# Fitting a minibinder to a PepSY domain

The target is a PepSY domain-containing protein from Rhodovarius crocodyli: MRRMLTIAGMGTLLLLGATHLAPAADDHERARRAFEAGEIRSLAEILTTVEERYLGRVIEAELEREDGIWQYEIKVQPPTGRPYKVEVNATTGEILRASGQAQERPR

The starting minibinder has 83 residues: MSEDNVIYEVVVARKEPGRLRFRFHYFSERAPAEALLERFRAEGLPAELAPRPVEDGPHPLGGPITAEVPEAYLRVLREVEGR

Here is the predicted structure of the unmutated complex.
């Protein structure tokens, strides 16, 4: 039952009422337009790319814009060890970096 | 249905300042996954449940993406961004 901590994401359910922060409307609308225009790859496509190369299950993904570049931050829980992160250019699908104890699949 | 190699994935989306965040929860049985999905939706969060194949070797979420799976993710993404 060691993976109950992974379900600790269920504990974040209690944050629902706190989502009322005023969003940055420009970034929100810009992300939607970029996605609909095909300038941002779908999360599903990005997950396929990450999991073909890295070992583990995705437990969190974030889509954000940094310095004018859309990127996904993917948190991966390997079979053993702590979660690690893979950052992916959301437009090109290129893996930008992996941080933590990233575990690449054997060839 | 005998999908012996099926895992149930619940994804929930939250809009945060400057980003969209997705969390993934995995269950070996459908009933607890459905219960979690119902809680997310009752609290007004966009969420979807998808059965996924589980295979030895490469992680199942890295396998072929079908229309059913991409559509679920796209739906959550659109609800968070385009509301």
């Amino acid at each position: 039952m060691r993976r109950m901590l992974t379900i600790a994401g269920m504990g974040t359910l209690l944050l629902l009422g706190a989502t009322h922060l005023a969003p940055a409307a420009d970034d929100h609308e810009r992300a939607r337009r970029a996605f609909e225009a095909g300038e941002i790859r779908s999360l599903a496509e990005i997950l396929t790319t990450v999991e073909e190369r890295y070992l583990g299950r995705v437990i969190e993904a974030e889509l954000e814009r940094e310095d004018g570049i859309w990127q996904y931050e993917i948190k991966v829980q390997p079979p053993t060890g702590r979660p690690y992160k893979v950052e992916v250019n959301a437009t090109t699908g290129e893996i930008l970096r992996a941080s933590g104890q990233a575990q690449e699949r054997p060839r | 249905m005998s999908e012996d190699n099926v895992i149930y994935e619940v994804v929930v989306a939250r809009k945060e300042p400057g980003r969209l965040r997705f969390r993934f929860h995995y269950f070996s049985e459908r009933a607890p996954a459905e219960a979690l999905l119902e809680r997310f939706r009752a609290e007004g969060l966009p969420a979807e449940l998808a059965p996924r194949p589980v295979e030895d070797g490469p992680h199942p979420l890295g396998g072929p993406i079908t229309a059913e799976v991409p559509e679920a993710y796209l739906r959550v993404l659109r609800e968070v961004e385009g509301r």

The site combines an exposed target strand, Arg57 to Arg65, with neighboring helices. That strand presents acidic Glu60, Glu62 and Glu64, while the helices offer nonpolar Phe35, Leu43 and Leu47. The binder pairs its second strand with the target's strand and lays its second helix against the helices.

All structures and binding outcomes here are computed predictions, with nothing measured experimentally. Each design mutates the running best, initially the starting binder, and is compared with it.

## The paired strands and their surroundings

The first design puts glutamate in place of Lys15 and histidine in place of Phe22, and is predicted to destabilize the complex. Originally, Lys15 rests against the target's His28, and Phe22 against its Leu43 and Ala61. The variant cannot be placed reliably. Polar histidine may suit that greasy patch poorly, though either mutation could be responsible.

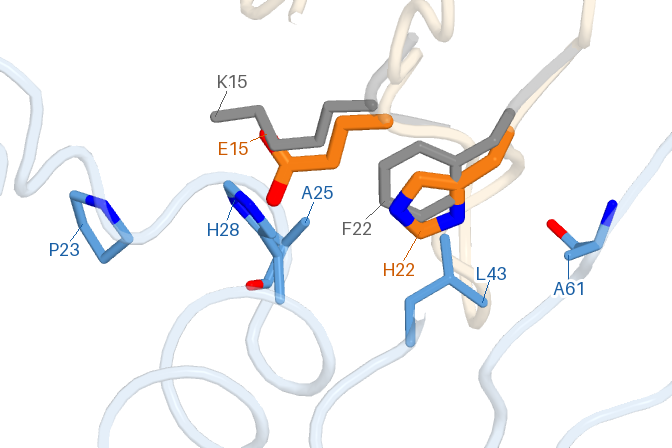
Glutamate in place of Lys15 and histidine in place of Phe22, with old side chains gray, new ones orange, and target residues, including His28, Leu43 and Ala61, blue. These views use one predicted model apiece and draw its polar contacts as dashes; the text follows the consensus of the predictions, so the two can differ.

Glutamate in place of Arg21, with tryptophan in place of Pro58, is predicted to destabilize the complex greatly. Arg21 forms salt bridges with the target's Glu60 and Glu62, while Pro58, in a loop, has no lasting contact. The new arrangement is uncertain, but an acid among acids plausibly brings repulsion.

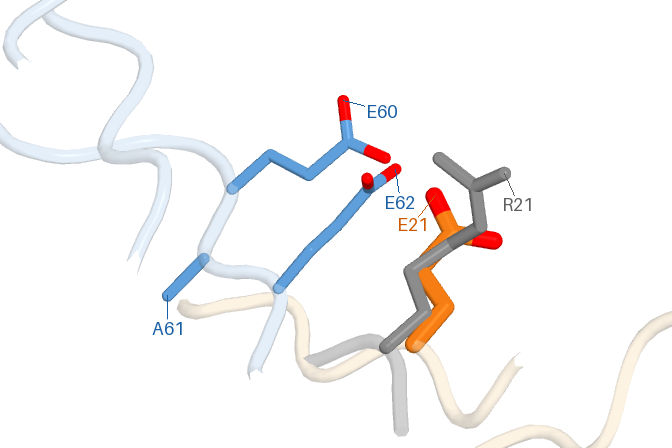
Glutamate in place of Arg21, overlaid on the earlier pose beside target Glu60 and Glu62.

With serine in place of Arg14 and valine in place of Tyr26, the prediction is strong destabilization. Arg14 only grazes the target, whereas Tyr26 lies against target Arg57 and hydrogen-bonds to the Val58 backbone. Valine lacks that reach and hydroxyl, which may be why no dependable pose emerges.

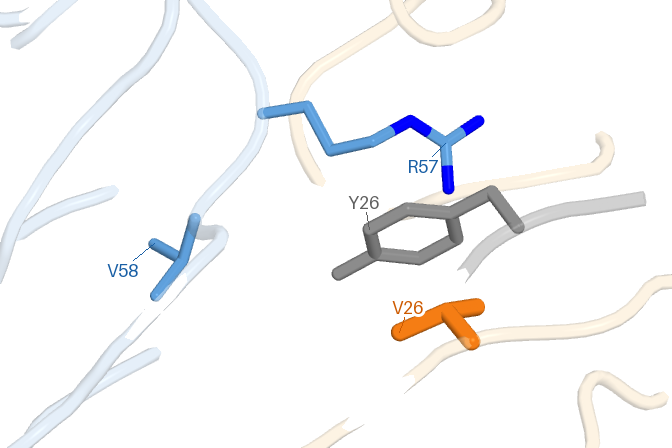
Valine in place of Tyr26, near target Arg57 and Val58.

Isoleucine in place of Phe22 and methionine in place of Leu36 are together predicted to destabilize the complex. Leu36, in the binder's first helix, touches target Met10. The new contacts are unresolved, but branched isoleucine may cover the target's Leu43 less well than a ring does.

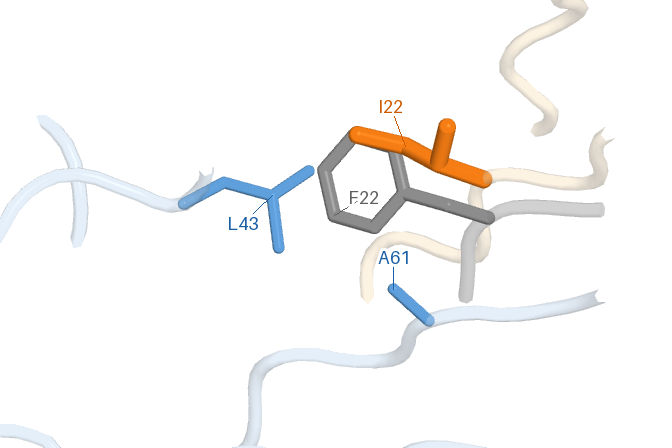
Isoleucine in place of Phe22, near target Leu43 and Ala61.

Next come tryptophan in place of Arg21 and lysine in place of Glu81, predicted to destabilize the complex severely. Tryptophan could crowd the target's glutamates, and lysine could repel its Arg32, which Glu81 touches. Without a trustworthy pose, both remain conjecture.

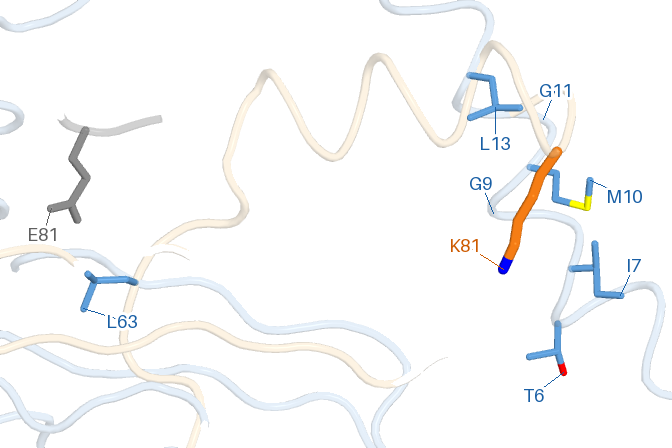
Lysine in place of Glu81, overlaid on the earlier pose, with target Met10, Leu13 and Leu63.

Asparagine in place of Gly62 leaves predicted stability about the same. This binder loop loses its backbone hydrogen bond to target Glu51, the pose shifts, and binder Glu81 leaves target Arg32. Those contacts appear dispensable here, and the mutation is not kept.

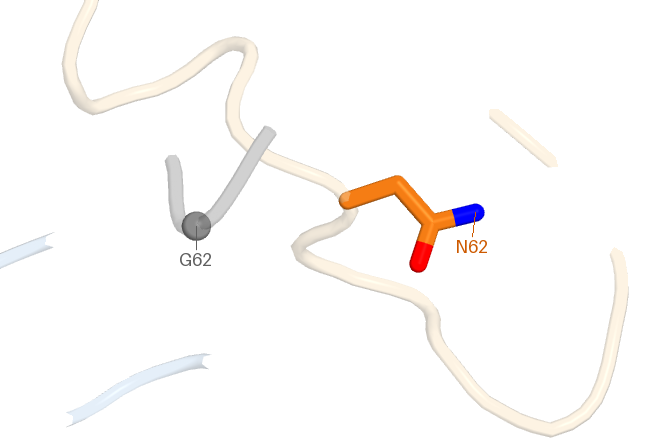
Asparagine in place of Gly62, with the old binder overlaid on the new pose.

A design with leucine in place of Phe22 and tyrosine in place of Leu45 is predicted to destabilize the complex sharply. Loop residue Leu45 has no regular target partner, and the variant's placement is unclear. The repeated losses suggest that binder position 22 prefers phenylalanine, although each involves a second mutation.

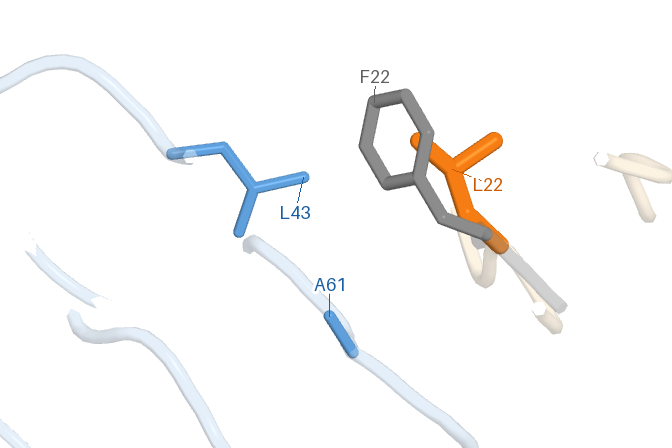
Leucine in place of Phe22, near target Leu43 and Ala61.

Tyrosine in place of Phe24 is predicted to destabilize the complex greatly. Phe24 nestles among the target's Leu47, Val58, Ile59 and Glu60. Tyrosine adds only a hydroxyl, yet no reliable pose remains, suggesting that this largely nonpolar pocket lacks room or a partner for it.

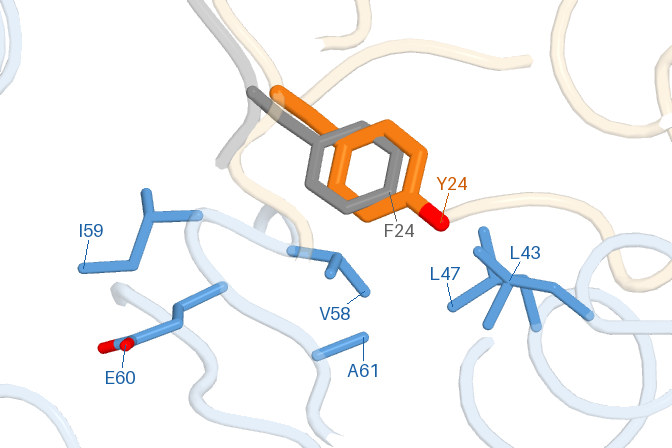
Tyrosine in place of Phe24, overlaid on the earlier pose among target Leu47, Val58 and Ile59.

## The second helix and the flanking charges

Phenylalanine in place of Leu77 is predicted to stabilize the complex greatly, and becomes the running best. From the binder's second helix, leucine reaches only target Phe35; the ring also reaches Ser42 and Leu43, probably filling the space better. The binder shifts, bringing its Tyr26 against target Val58 and its Arg52 into a salt bridge with target Glu51.

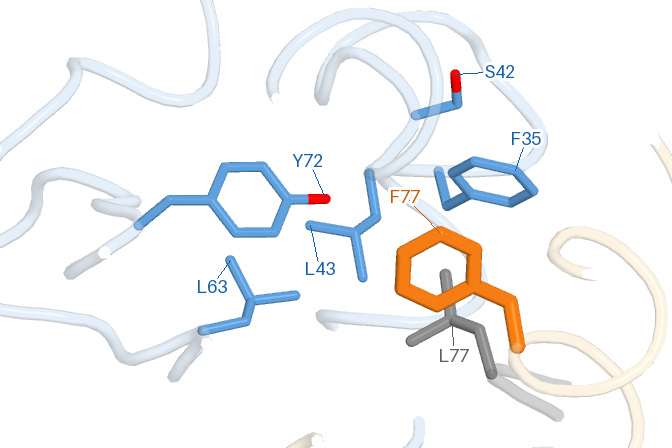
Phenylalanine in place of Leu77, near target Phe35, Ser42 and Leu43.

Methionine in place of Arg19 brings a large predicted destabilization. This strand position still touches target Glu62 but loses its salt bridges to Glu62 and Glu64. Packing also rearranges elsewhere, with binder Tyr26 slipping off target Val58. Losing all contact with Glu64 may contribute.

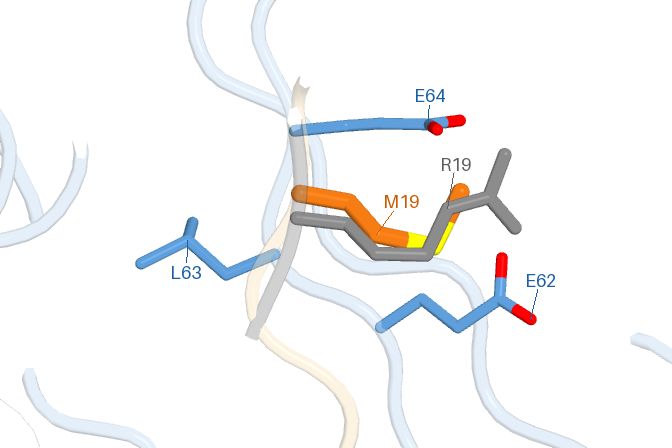
Methionine in place of Arg19, near target Glu62 and Glu64.

Alanine in place of Pro70 is predicted to stabilize the complex substantially, and is carried forward. In the running best, proline has no persistent contact, and alanine merely brushes target Ala44. Contacts do not explain the gain; alanine may let the binder's second helix settle more comfortably.

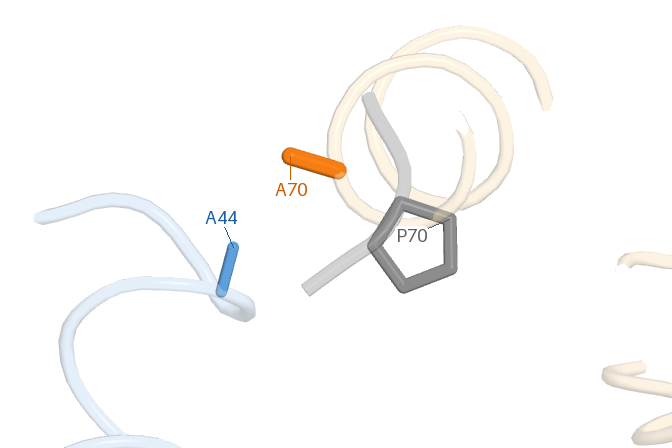
Alanine in place of Pro70, near target Ala44.

With tryptophan in place of Arg52, the complex is predicted to be destabilized. The binder's third strand gives up its salt bridge to target Glu51, and tryptophan finds no lasting partner. Added packing elsewhere apparently fails to replace the charge pairing.

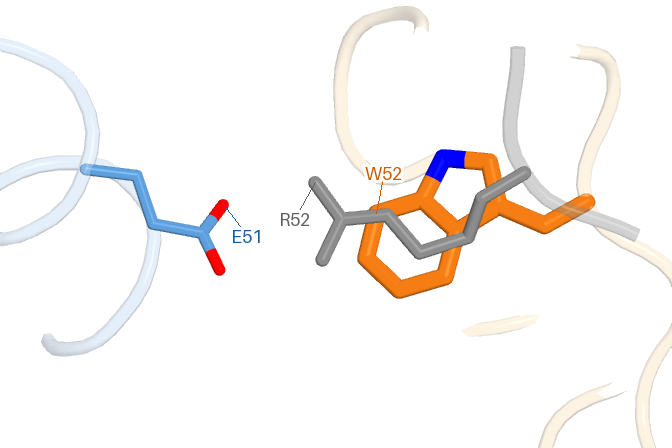
Tryptophan in place of Arg52, near target Glu51.

Isoleucine in place of Phe77 is predicted to destabilize the complex severely. The ring lies against target Arg32 and Phe35, whereas isoleucine holds neither. The pose shifts, separating binder Phe24 from target Leu43 and binder Glu81 from target Arg32. Like leucine, isoleucine seems too short here.

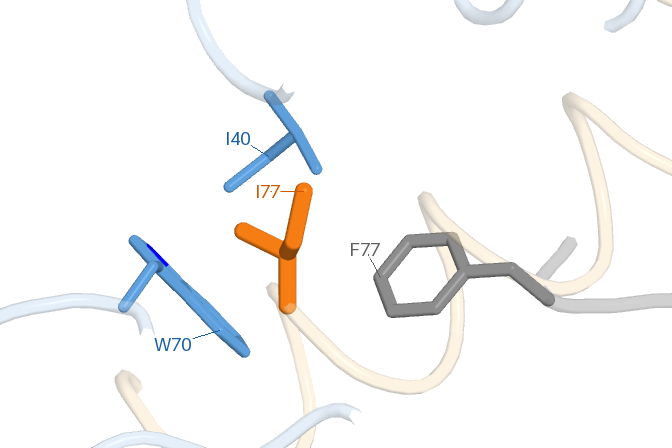
Isoleucine in place of Phe77, with the old binder overlaid on the new pose, and target Ile40 and Trp70.

## The loops and the rim of the site

Isoleucine in place of Leu20 makes little difference to predicted stability and is not retained. The side chain trades target Leu63 for His28, while the backbone hydrogen bond to Leu63 persists. Either residue appears to support strand pairing.

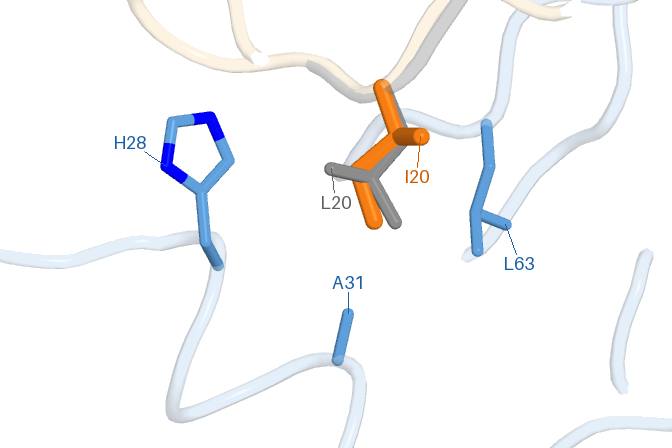
Isoleucine in place of Leu20, near target His28 and Leu63.

Proline in place of Gly62, together with leucine in place of Glu81, is predicted to stabilize the complex, and both join the running best. Proline meets target Arg57, where glycine had no steady partner. Leucine keeps contact with target Arg32 and adds Ala31 and Phe35. The binder also gains backbone hydrogen bonds to target His28, and its Leu61 meets target Pro79. Broader nonpolar contact probably helps, but neither mutation can take sole credit.

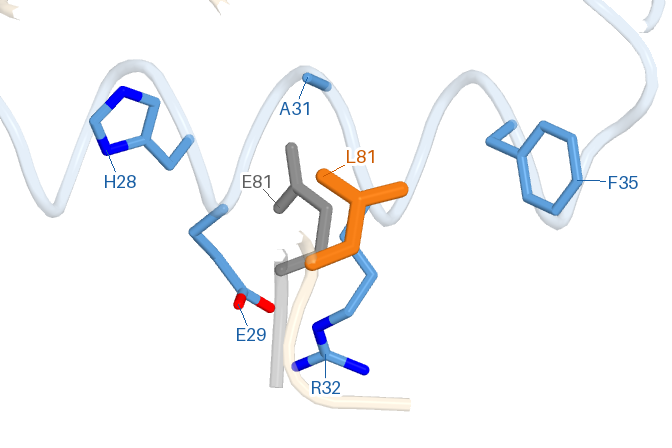
Leucine in place of Glu81, near target Ala31, Arg32 and Phe35.

Predicted stability holds steady with leucine in place of His59 and valine in place of Ile65, so neither is kept. In this binder loop, leucine adds target Leu55 to its Pro79 contact, while the shorter valine retains target Ala44 but loses Leu47. Gains and losses may cancel.

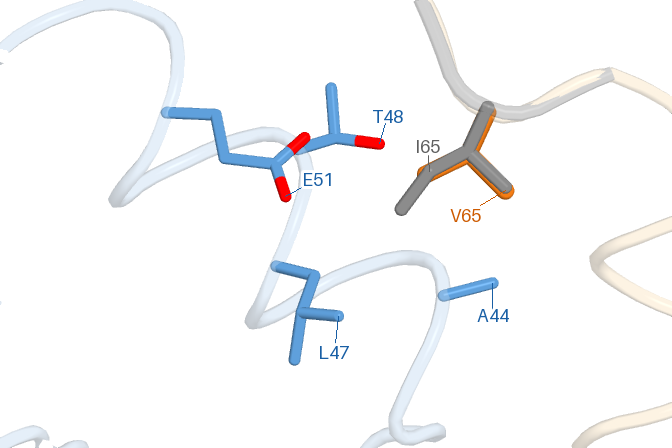
Valine in place of Ile65, near target Ala44 and Leu47.

Tyrosine in place of Arg19 and lysine in place of Arg21 are predicted to leave stability essentially unchanged, and the running best stands. Tyrosine lies against target Glu62 and Glu64 without salt bridges, while lysine bridges only to Glu60. Given methionine's result, covering Glu64 may matter more than charge at binder position 19.

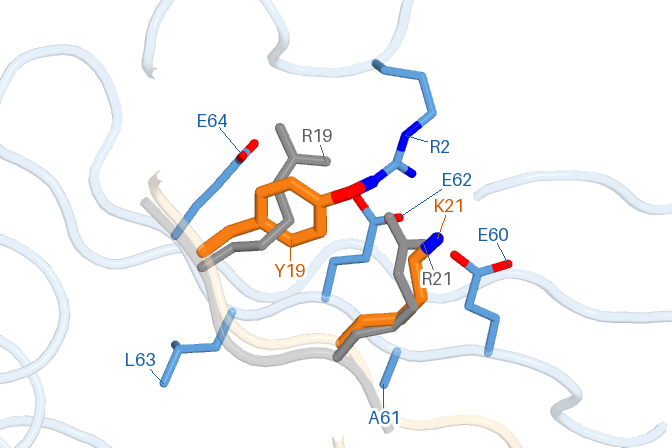
Tyrosine in place of Arg19 and lysine in place of Arg21, near target Glu60, Glu62 and Glu64.

Valine in place of Arg21, with glutamine in place of Arg78, is predicted neither to stabilize nor to destabilize the complex, and is set aside. Strand-friendly valine still touches target Glu60 and Glu62, suggesting that Arg21's salt bridges are dispensable here. Glutamine settles against target Phe35 as binder Leu74 leaves it.

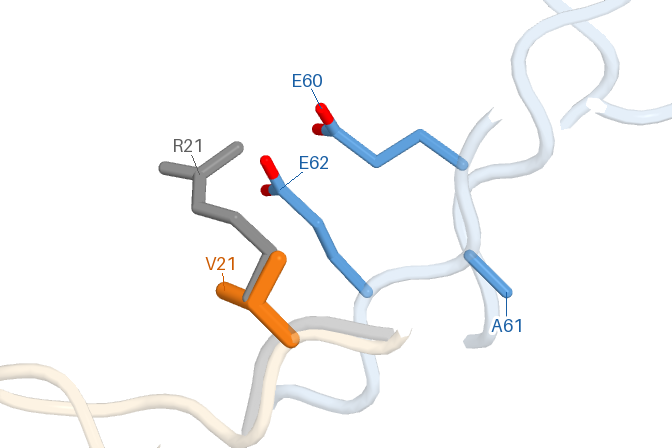
Valine in place of Arg21, near target Glu60 and Glu62.

Combining isoleucine in place of Leu20 with phenylalanine in place of Tyr73 gives about the same predicted stability, and neither is adopted. Isoleucine again meets target His28. Phenylalanine preserves the helix's contacts with target Leu43, Ala44 and Leu47, so the hydroxyl seems unnecessary.

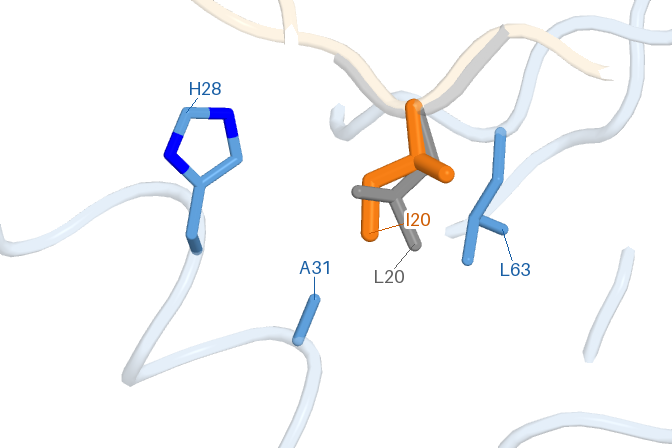
Isoleucine in place of Leu20, beside target His28, Ala31 and Leu63.

## The whole interface

The best design overall carries proline in place of Gly62, alanine in place of Pro70, phenylalanine in place of Leu77 and leucine in place of Glu81. Together they are predicted to stabilize the complex greatly relative to the start, with a confidently modelled interface.

Its sequence is: MSEDNVIYEVVVARKEPGRLRFRFHYFSERAPAEALLERFRAEGLPAELAPRPVEDGPHPLPGPITAEVAEAYLRVFREVLGR

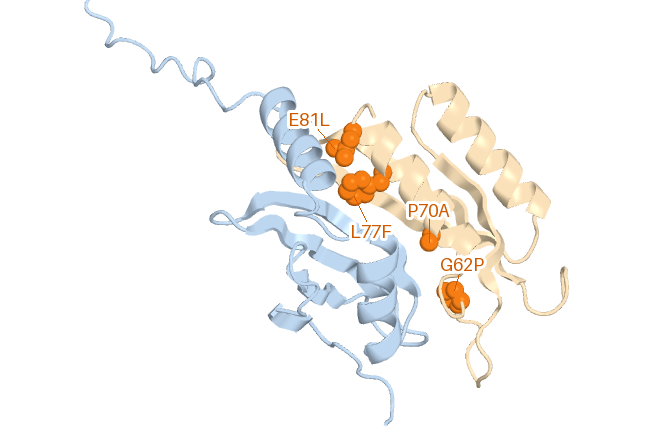
The final complex, with the target pale blue, the binder pale orange and the side chains that differ from the start as orange spheres.

The predictions favor a binder strand whose positions 20, 22 and 24 hydrogen-bond to the target's backbone. Phenylalanine is preferred at 24, where even tyrosine is costly. Paired mutations suggest keeping Phe22 and Tyr26 too.

On the binder's second helix, they favor phenylalanine at 77 against target Phe35, alanine over proline at 70, and either aromatic residue tried at 73. Leucine at 81 is favored jointly with proline at loop position 62.

Facing the target's acids, the predictions favor arginine at binder position 52 and arginine or possibly tyrosine at 19, while 21 accepts arginine, lysine or valine. They argue against methionine at 19, tryptophan at 52, smaller aliphatic side chains at 77 and, less certainly, glutamate or tryptophan at 21.